The binder, a nanobody, covers a largely helical surface of an acyl-CoA-binding protein from Comamonadaceae, along with an adjoining loop. Nonpolar and aromatic side chains share this surface with charged ones.

Target sequence: MSDLNTAFEAAKEAALNMSERPDNQTLLKLYGLYKQGAHGDNNEPKPGFTDFVASAKWNAWNQCKGMAQDDAKQQYIDMIQELL

Starting nanobody: QVQLQESGGGLVQAGGSLTLSCAVSGLSPLIDIMGWFRQAPGKEREFVAAINIYDGSTYYTDSVKGRFTISRDNAKNTVFLQMNSLKPEDTAVYYCAAAPFLYYDNPYNPNDYRYWGQGTQVTVSS

Predicted starting complex, target first:
């Protein structure tokens, strides 16, 4: 297991210990980076238009399309560290 | 660490009512979804109900619609499951579960829930 993957898993756990909830824009960026890092490009169909949270999450992941998984992991780690 | 503790289980006759409670300690501000699952002997854990604690949206499995109501108490970080018109087939261990915004996609899917309680037994006799 690479040091990056270990740090990514540690950042996932550390995020759950935040003392305050980030604003929605920050949460969606974190979500997109998490999904891009964990799974790569978003190839899922867009959710129905009435499912606003699912649509926002889908868009946030889609905005990361083309970013390498390792780059997304590193950006996720860095962003979590700034929020702790 | 986030910890969930169920209470309110017990023995009740068919047609009766029970209220389950789930108290959350060590609350993470990222938790969005609280849910109830149940597992009868020899069966897989199944979804019962969930609530988004920020917008109040509720989700129910079809077999409990009209009989069970999920609700929350924001002041105490507590989620409730009101179970009315109980049937013997509702007999199961009931588990409270929670999922953070970042890591769930589907409130019906138990694999998307990060935190689980130890369960409370509900037994419905005829």
């Amino acid at each position: 297991m690479s040091d990056l993957n270990t740090a990514f898993e540690a950042a996932k756990e550390a995020a759950l210990n935040m003392s305050e909830r980030p604003d929605n824009q920050t949460l969606l960026k974190l979500y997109g980076l998490y999904k891009q890092g964990a799974h790569g490009d978003n190839n899922e169909p867009k959710p129905g238009f009435t499912d606003f949270v699912a649509s926002a999450k889908w868009n946030a992941w889609n905005q990361c399309k083309g970013m390498a998984q390792d780059d997304a992991k590193q950006q996720y780690i860095d962003m979590i560290q700034e929020l702790l | 660490q986030v910890q969930l503790q169920e209470s309110g289980g017990g023995l009740v006759q068919a047609g009766g009512s029970l209220t389950l409670s789930c108290a959350v300690s060590g609350l993470s501000p990222l938790i969005d979804i609280m849910g109830w699952f149940r597992q009868a002997p020899g069966k897989e854990r199944e979804f019962v109900a969930a609530i988004n604690i920020y917008d109040g949206s509720t989700y129910y499995t079809d077999s409990v619609k009209g009989r069970f109501t999920i609700s929350r108490d924001n002041a105490k970080n507590t989620v409730f499951l009101q179970m009315n018109s109980l049937k013997p087939e509702d007999t199961a261990v009931y588990y409270c579960a929670a999922a953070p915004f970042l890591y769930y996609d589907n409130p019906y899917n138990p694999n998307d829930y990060r935190y689980w309680g130890q369960g409370t037994q509900v037994t419905v006799s005829s």

Residues are numbered sequentially along each chain, not by an antibody scheme. Every structure and outcome here comes from computation, not from measured affinity. Each trial changes the parent sequence, the best design up to that point.

## Trial 1

What do S28L, D105S and Y115N do to the starting nanobody? Predicted binding is greatly reduced, and no reliable pose emerges. In the parent, S28 in CDR1 hydrogen-bonds to the target's L16 backbone, while in CDR3, D105 bonds to target Y31 and K35 and Y115 grazes L16. Serine cannot keep the K35 salt bridge, which may contribute.

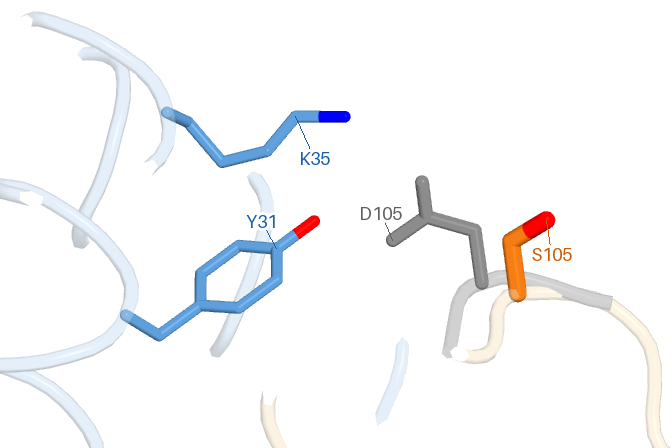
D105S beside target Y31 and K35, with the old side chain gray, the new one orange and target residues blue. In every panel, a dashed line is a polar contact in that particular model; a bond that most other predictions lack is treated as absent in the text.

## Trial 2

How do D32G, F101L and Y104R fare? They give a much poorer predicted binder, with no trustworthy pose. Glycine removes CDR1's salt bridge to target R21, and leucine replaces the CDR3 ring resting on target L27, L28 and K57. Arginine may also repel that lysine, which Y104 binds through its backbone.

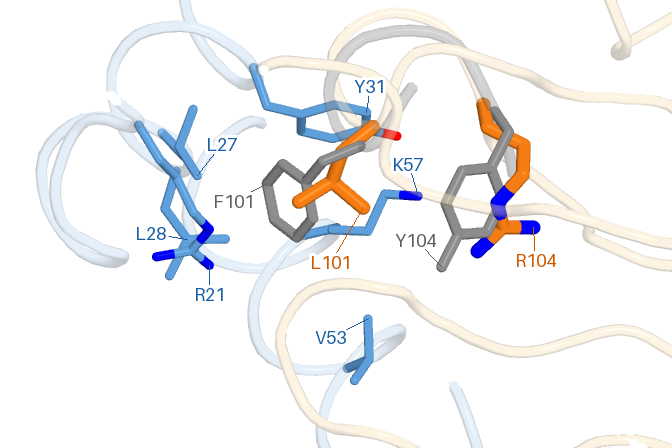
F101L and Y104R near target L27, L28 and K57.

## Trial 3

What about Y104E with Y115F? The modelled interface deteriorates sharply. E104 keeps the backbone bond to target K57 and adds a salt bridge, and F115 settles against target L16. However, binder L102 loses target Y31 and binder Y103 loses L16, suggesting that the new contacts come at the expense of CDR3's fit.

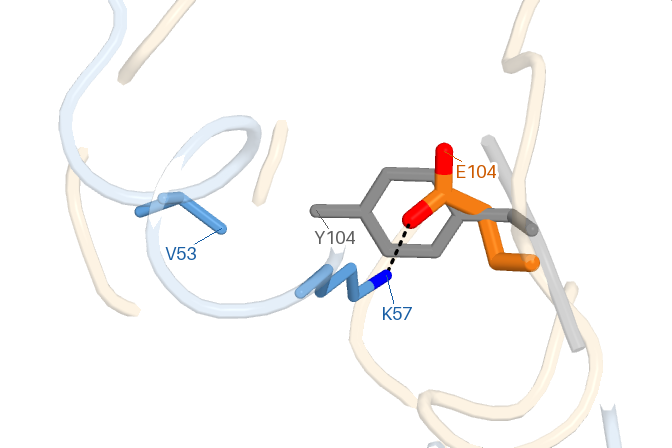
Y104E beside target V53 and K57.

## Trial 4

What follows from P29Y and D105L? The pair is computed to be highly unfavorable, and its placement is uncertain. The parent's P29, in CDR1, lies against target M18, E20 and R21, where tyrosine may be too bulky. Leucine can make neither of D105's polar bonds.

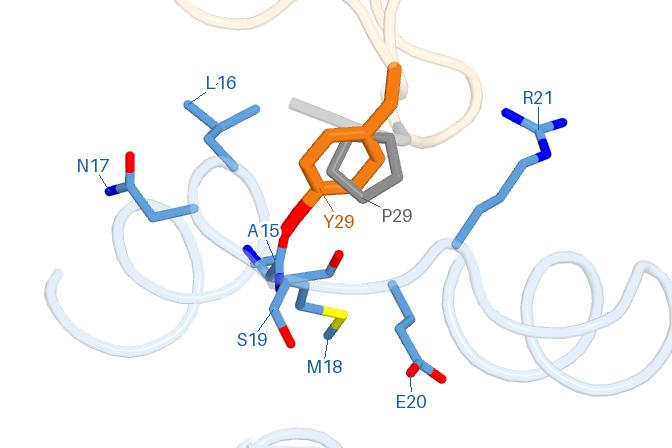
P29Y along the target stretch from A15 to R21.

## Trial 5

Where do F101Y and Y104P lead? To a far poorer predicted binder, without a dependable pose. Both parent residues hydrogen-bond to target K57 through their backbones. Proline could distort this stretch, while tyrosine brings a hydroxyl toward the target's leucines.

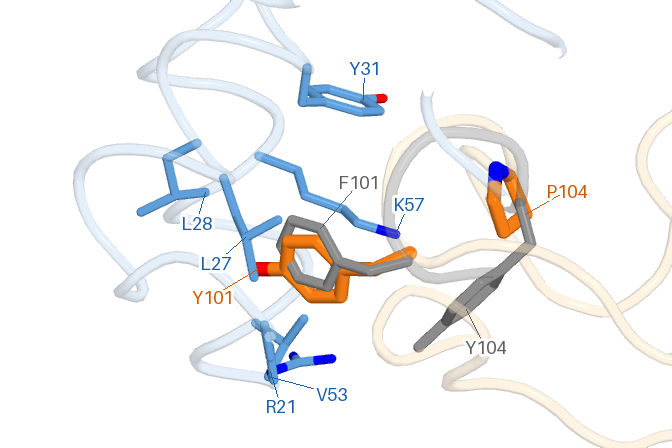
F101Y and Y104P near target L27, L28 and K57.

## Trial 6

What happens with S28F, P100Y and F101E? They are expected to hurt badly, and the binder cannot be placed with confidence. Large rings replace two small residues touching target L16, and a charge replaces the ring on target L27 and L28. Crowding and charge burial are both plausible causes.

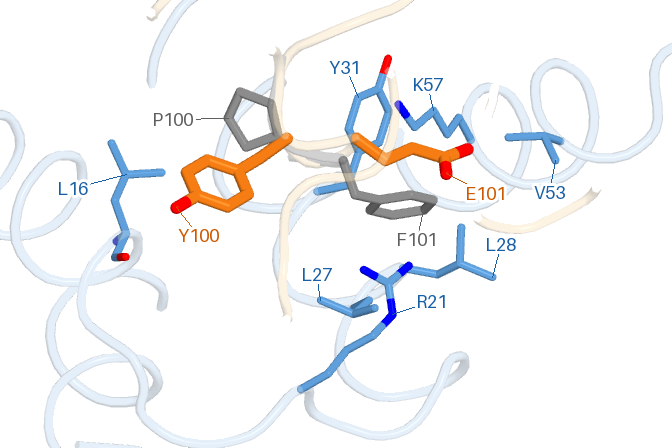
F101E and P100Y, laid onto the earlier design's pose, near target L16, L27 and L28.

## Trial 7

How do S28D, Y103H and D105Y compare with the parent? Predicted binding is much reduced, with no credible pose. In CDR3, the parent's Y103 touches target K12, L16 and Y34 and hydrogen-bonds to Y76 and the K12 backbone. Histidine may be too short for this, though the other changes could also matter.

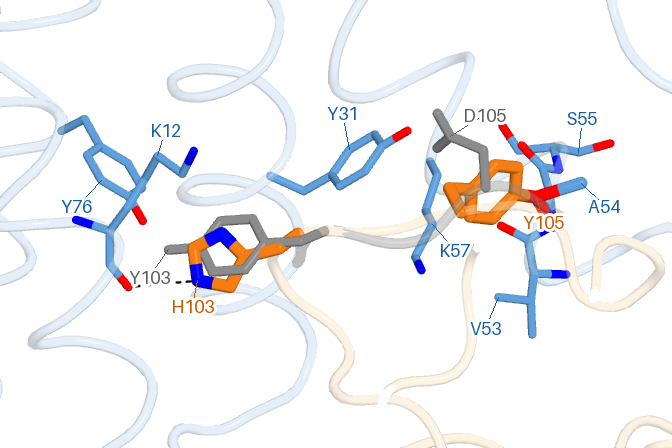
Y103H and D105Y near target K12, Y31, K57 and Y76.

## Trial 8

What comes of L30G, F101N and Y104W? The modelled interface deteriorates severely, leaving the pose unresolved. Binder L30, in CDR1, had rested on target M18, and F101 on the target's leucines. Glycine and asparagine offer much less nonpolar surface, a possible cause.

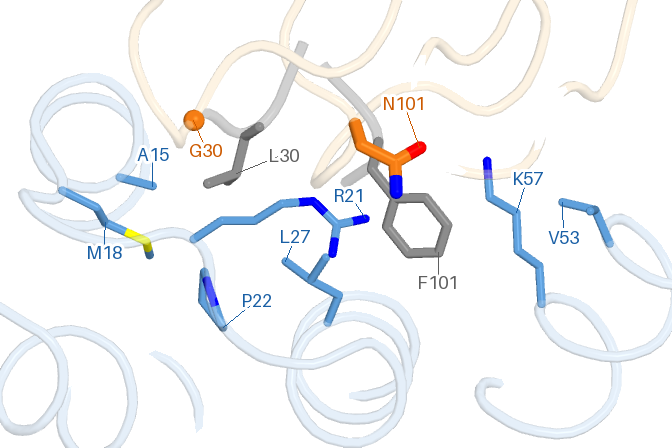
F101N and L30G near target M18, L27 and K57.

## Trial 9

What is the effect of S28N and Y54R? They make a better predicted binder, which becomes the parent sequence. N28 leans on target L16 in place of serine's hydrogen bond. In CDR2, R54 lies against target R21 as tyrosine did, despite their like charges. These contacts do not explain the gain.

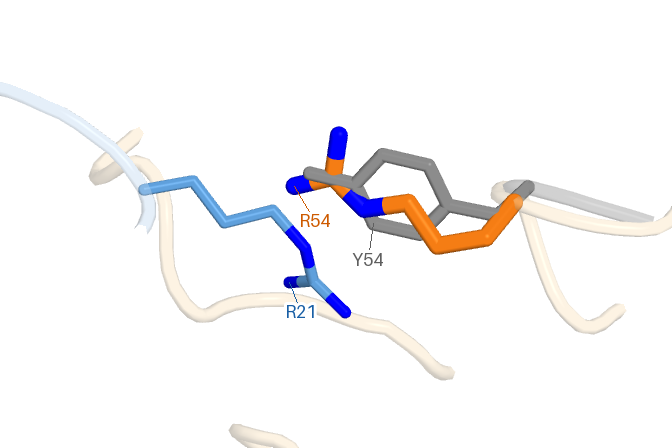
Y54R beside target R21.

## Trial 10

What does N111S do? Predicted binding is essentially unchanged, so the parent stays. Neither side chain at this CDR3 position holds a steady target contact, although binder N28 slips off target L16.

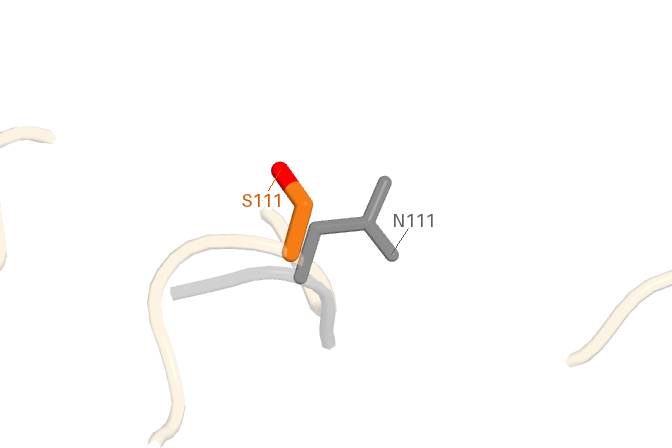
N111S, with no target residue close enough to draw.

## Trial 11

And P29V? The modelled interface improves, and the change is kept. Valine retains the contacts with target M18, E20 and R21, including the backbone hydrogen bond to R21, and drops one with S19. With no contact gained, a more accommodating CDR1 backbone is only a possible explanation.

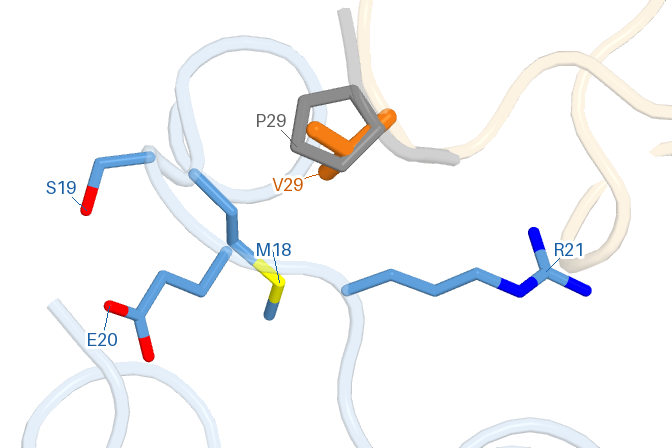
P29V beside target M18, S19, E20 and R21.

## Trial 12

How do L30V and N52V fare? They are computed to be strongly unfavorable. Binder L30 now rests on target A15 and L16, whereas valine meets R21 instead, and V29 loses M18, E20 and its bond to R21. In CDR2, V52 closes on target V53 and R54 bonds to target N24, apparently too little to offset the disturbed CDR1.

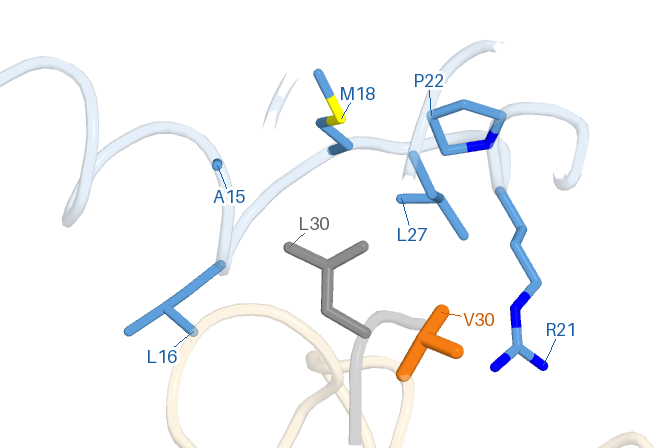
L30V near target A15, L16 and R21.

## Trial 13

What if L30V comes with F101Y? This is a much poorer predicted binder. V30 keeps target L16 but loses A15, and Y101 keeps target L27 and K57 but loses L28. Valine misses A15 in both its trials, suggesting that leucine's reach matters, though neither isolates it.

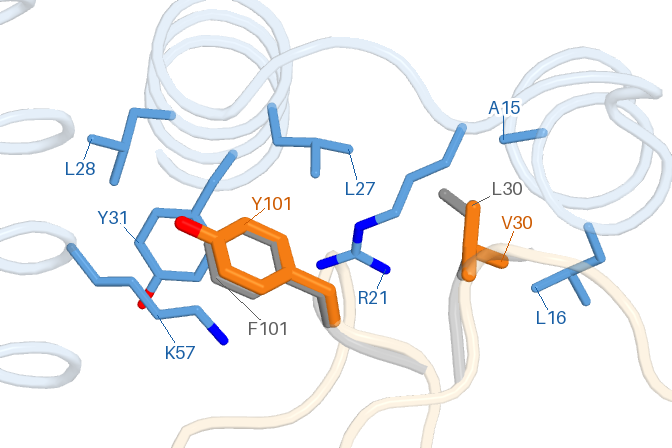
F101Y and L30V near target A15, L16, L27 and L28.

## Trial 14

What do F101K, Y104S and Y115F bring? They are expected to hurt greatly, and no convincing pose forms. Lysine puts a positive charge where phenylalanine met the target's leucines and K57, a likely mismatch, though two tyrosines change along with it.

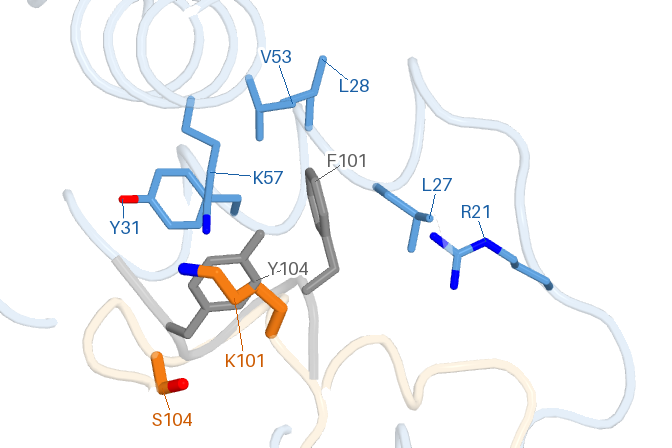
F101K and Y104S near target L27, L28 and K57.

## Trial 15

How does F101M with Y103H turn out? Predicted binding is steeply reduced. Methionine preserves phenylalanine's contacts and adds target Y31. Histidine touches only target K12, losing L16, Y34 and both hydrogen bonds, which makes it the likelier cause.

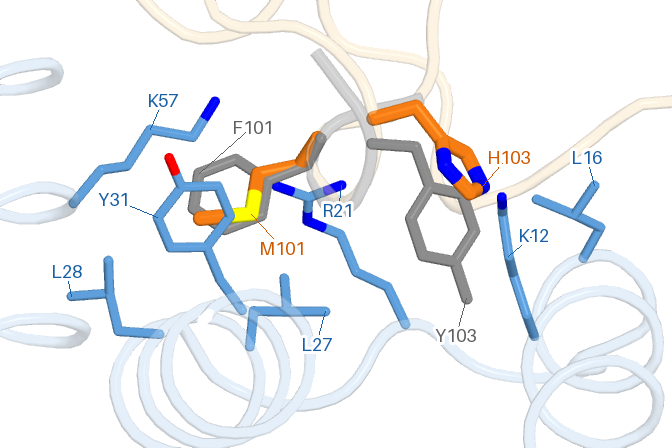
F101M and Y103H near target K12, L16, L27 and Y31.

## Trial 16

What about D32E and L102F? The pair is computed to be unfavorable. E32 keeps the salt bridge to target R21, and F102 keeps leucine's contacts with target L27, L30 and Y31. But binder Y103 loses target Y34 and its bonds to K12 and Y76, bonding to E13 instead. The larger neighbor may displace it.

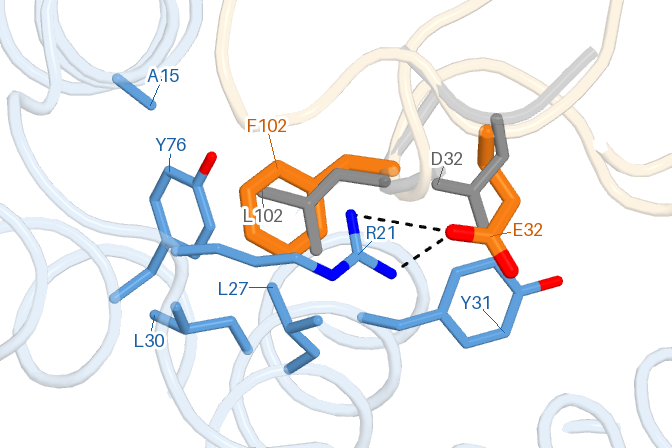
L102F and D32E near target R21, L27, L30 and Y31.

## Trial 17

What results from M34L, S57K and P107V? Predicted binding is improved, and all three join the parent sequence. Positions 34 in CDR1 and 107 in CDR3 have no steady target contact before or after, and the binder's new K57, in CDR2, only brushes target T50. Binder Y103 now also rests against target Y76, hinting at an indirect effect that no single change can claim.

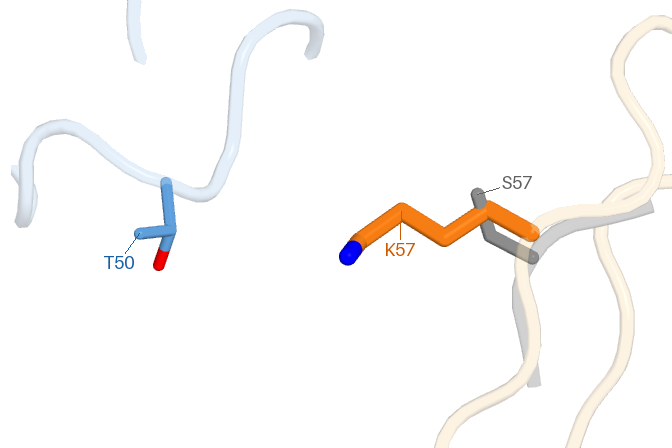
S57K near target T50.

## Trial 18

How do L102F, Y103F and D105R fare? The modelled interface deteriorates drastically. F102 adds target A15, but F103, lacking a hydroxyl, loses both hydrogen bonds and its contacts with target Y34 and Y76. R105 leaves target Y31 and K35 for a salt bridge with E44, and binder R114 loses target L16. The lost polar anchors probably outweigh the gains.

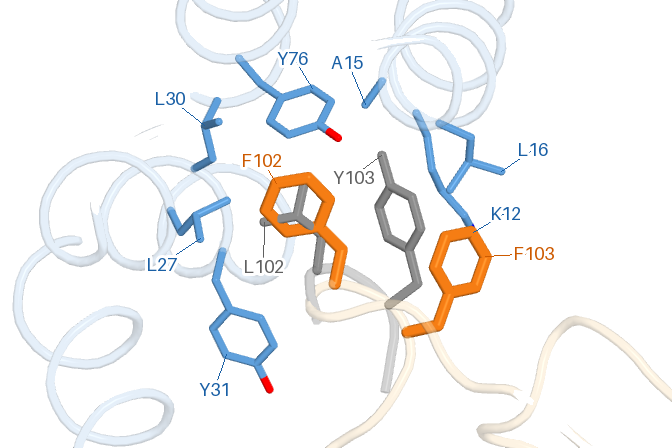
L102F and Y103F near target K12, A15, Y31 and Y76.

## Trial 19

What does D105Y do alone? It yields a poorer predicted binder. Tyrosine lies on target W58, giving up the Y31 hydrogen bond and K35 salt bridge. Binder L102 loses target L27, and Y103 trades target K12's backbone and Y34 for E13. New contacts from binder L30 to target M18 and binder K57 to target T50 do not compensate, suggesting that aspartate helps seat CDR3.

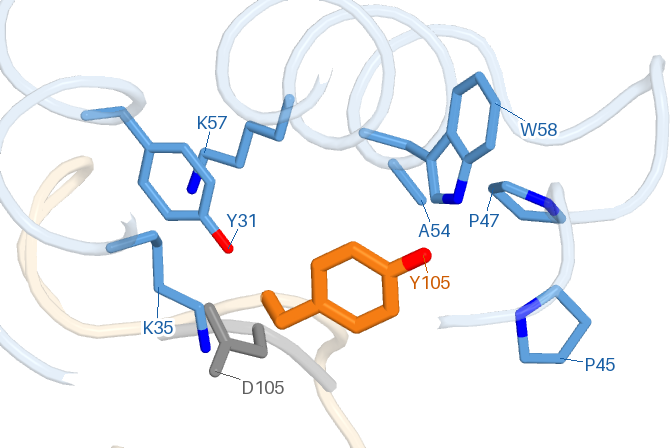
D105Y near target Y31, K35 and W58.

## The resulting design

The best design comes from trial 17 and carries S28N, P29V, M34L, Y54R, S57K and P107V. It is a far better predicted binder than the start, with a confidently modelled interface.

Final sequence: QVQLQESGGGLVQAGGSLTLSCAVSGLNVLIDILGWFRQAPGKEREFVAAINIRDGKTYYTDSVKGRFTISRDNAKNTVFLQMNSLKPEDTAVYYCAAAPFLYYDNVYNPNDYRYWGQGTQVTVSS

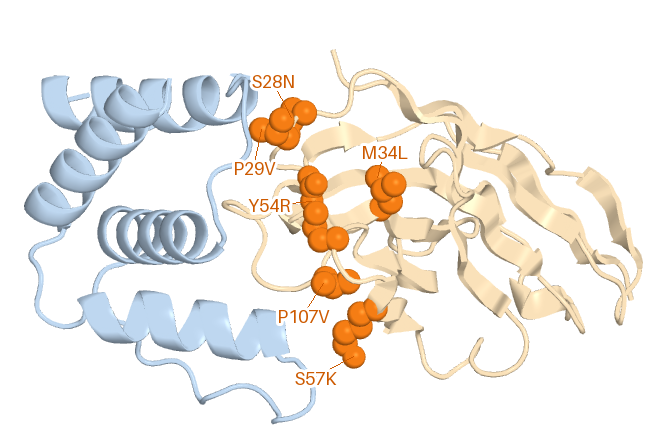
The whole final complex, with the target pale blue, the binder pale orange and side chains differing from the start as orange spheres.

## What this target wants

The predictions favor keeping CDR3's core. That means nonpolar F101 and L102 on the target's patch of L27, L28, L30 and Y31, and Y103 with its hydroxyl reaching toward target K12 and Y76. Short, acidic D105 suits target Y31 and K35. The backbones at 101 and 104 hold target K57, while P100 and R114 cover target L16, with R114 also pairing with E13.

In CDR1, they favor valine over proline at 29, leucine at 30 against target A15 and L16, and an acid at 32 facing target R21. N28 and R54 are favored as a pair, and L34, K57 and V107 as a group.

They disfavor charged or polar residues at 101, a bulkier one at 102, a shorter one at 30, and loss of Y103's hydroxyl or D105's acid. Of these, only position 105 is tested alone, so the rest are inferences from combined changes. Above all, new contacts are not expected to help when they unseat CDR1 or CDR3.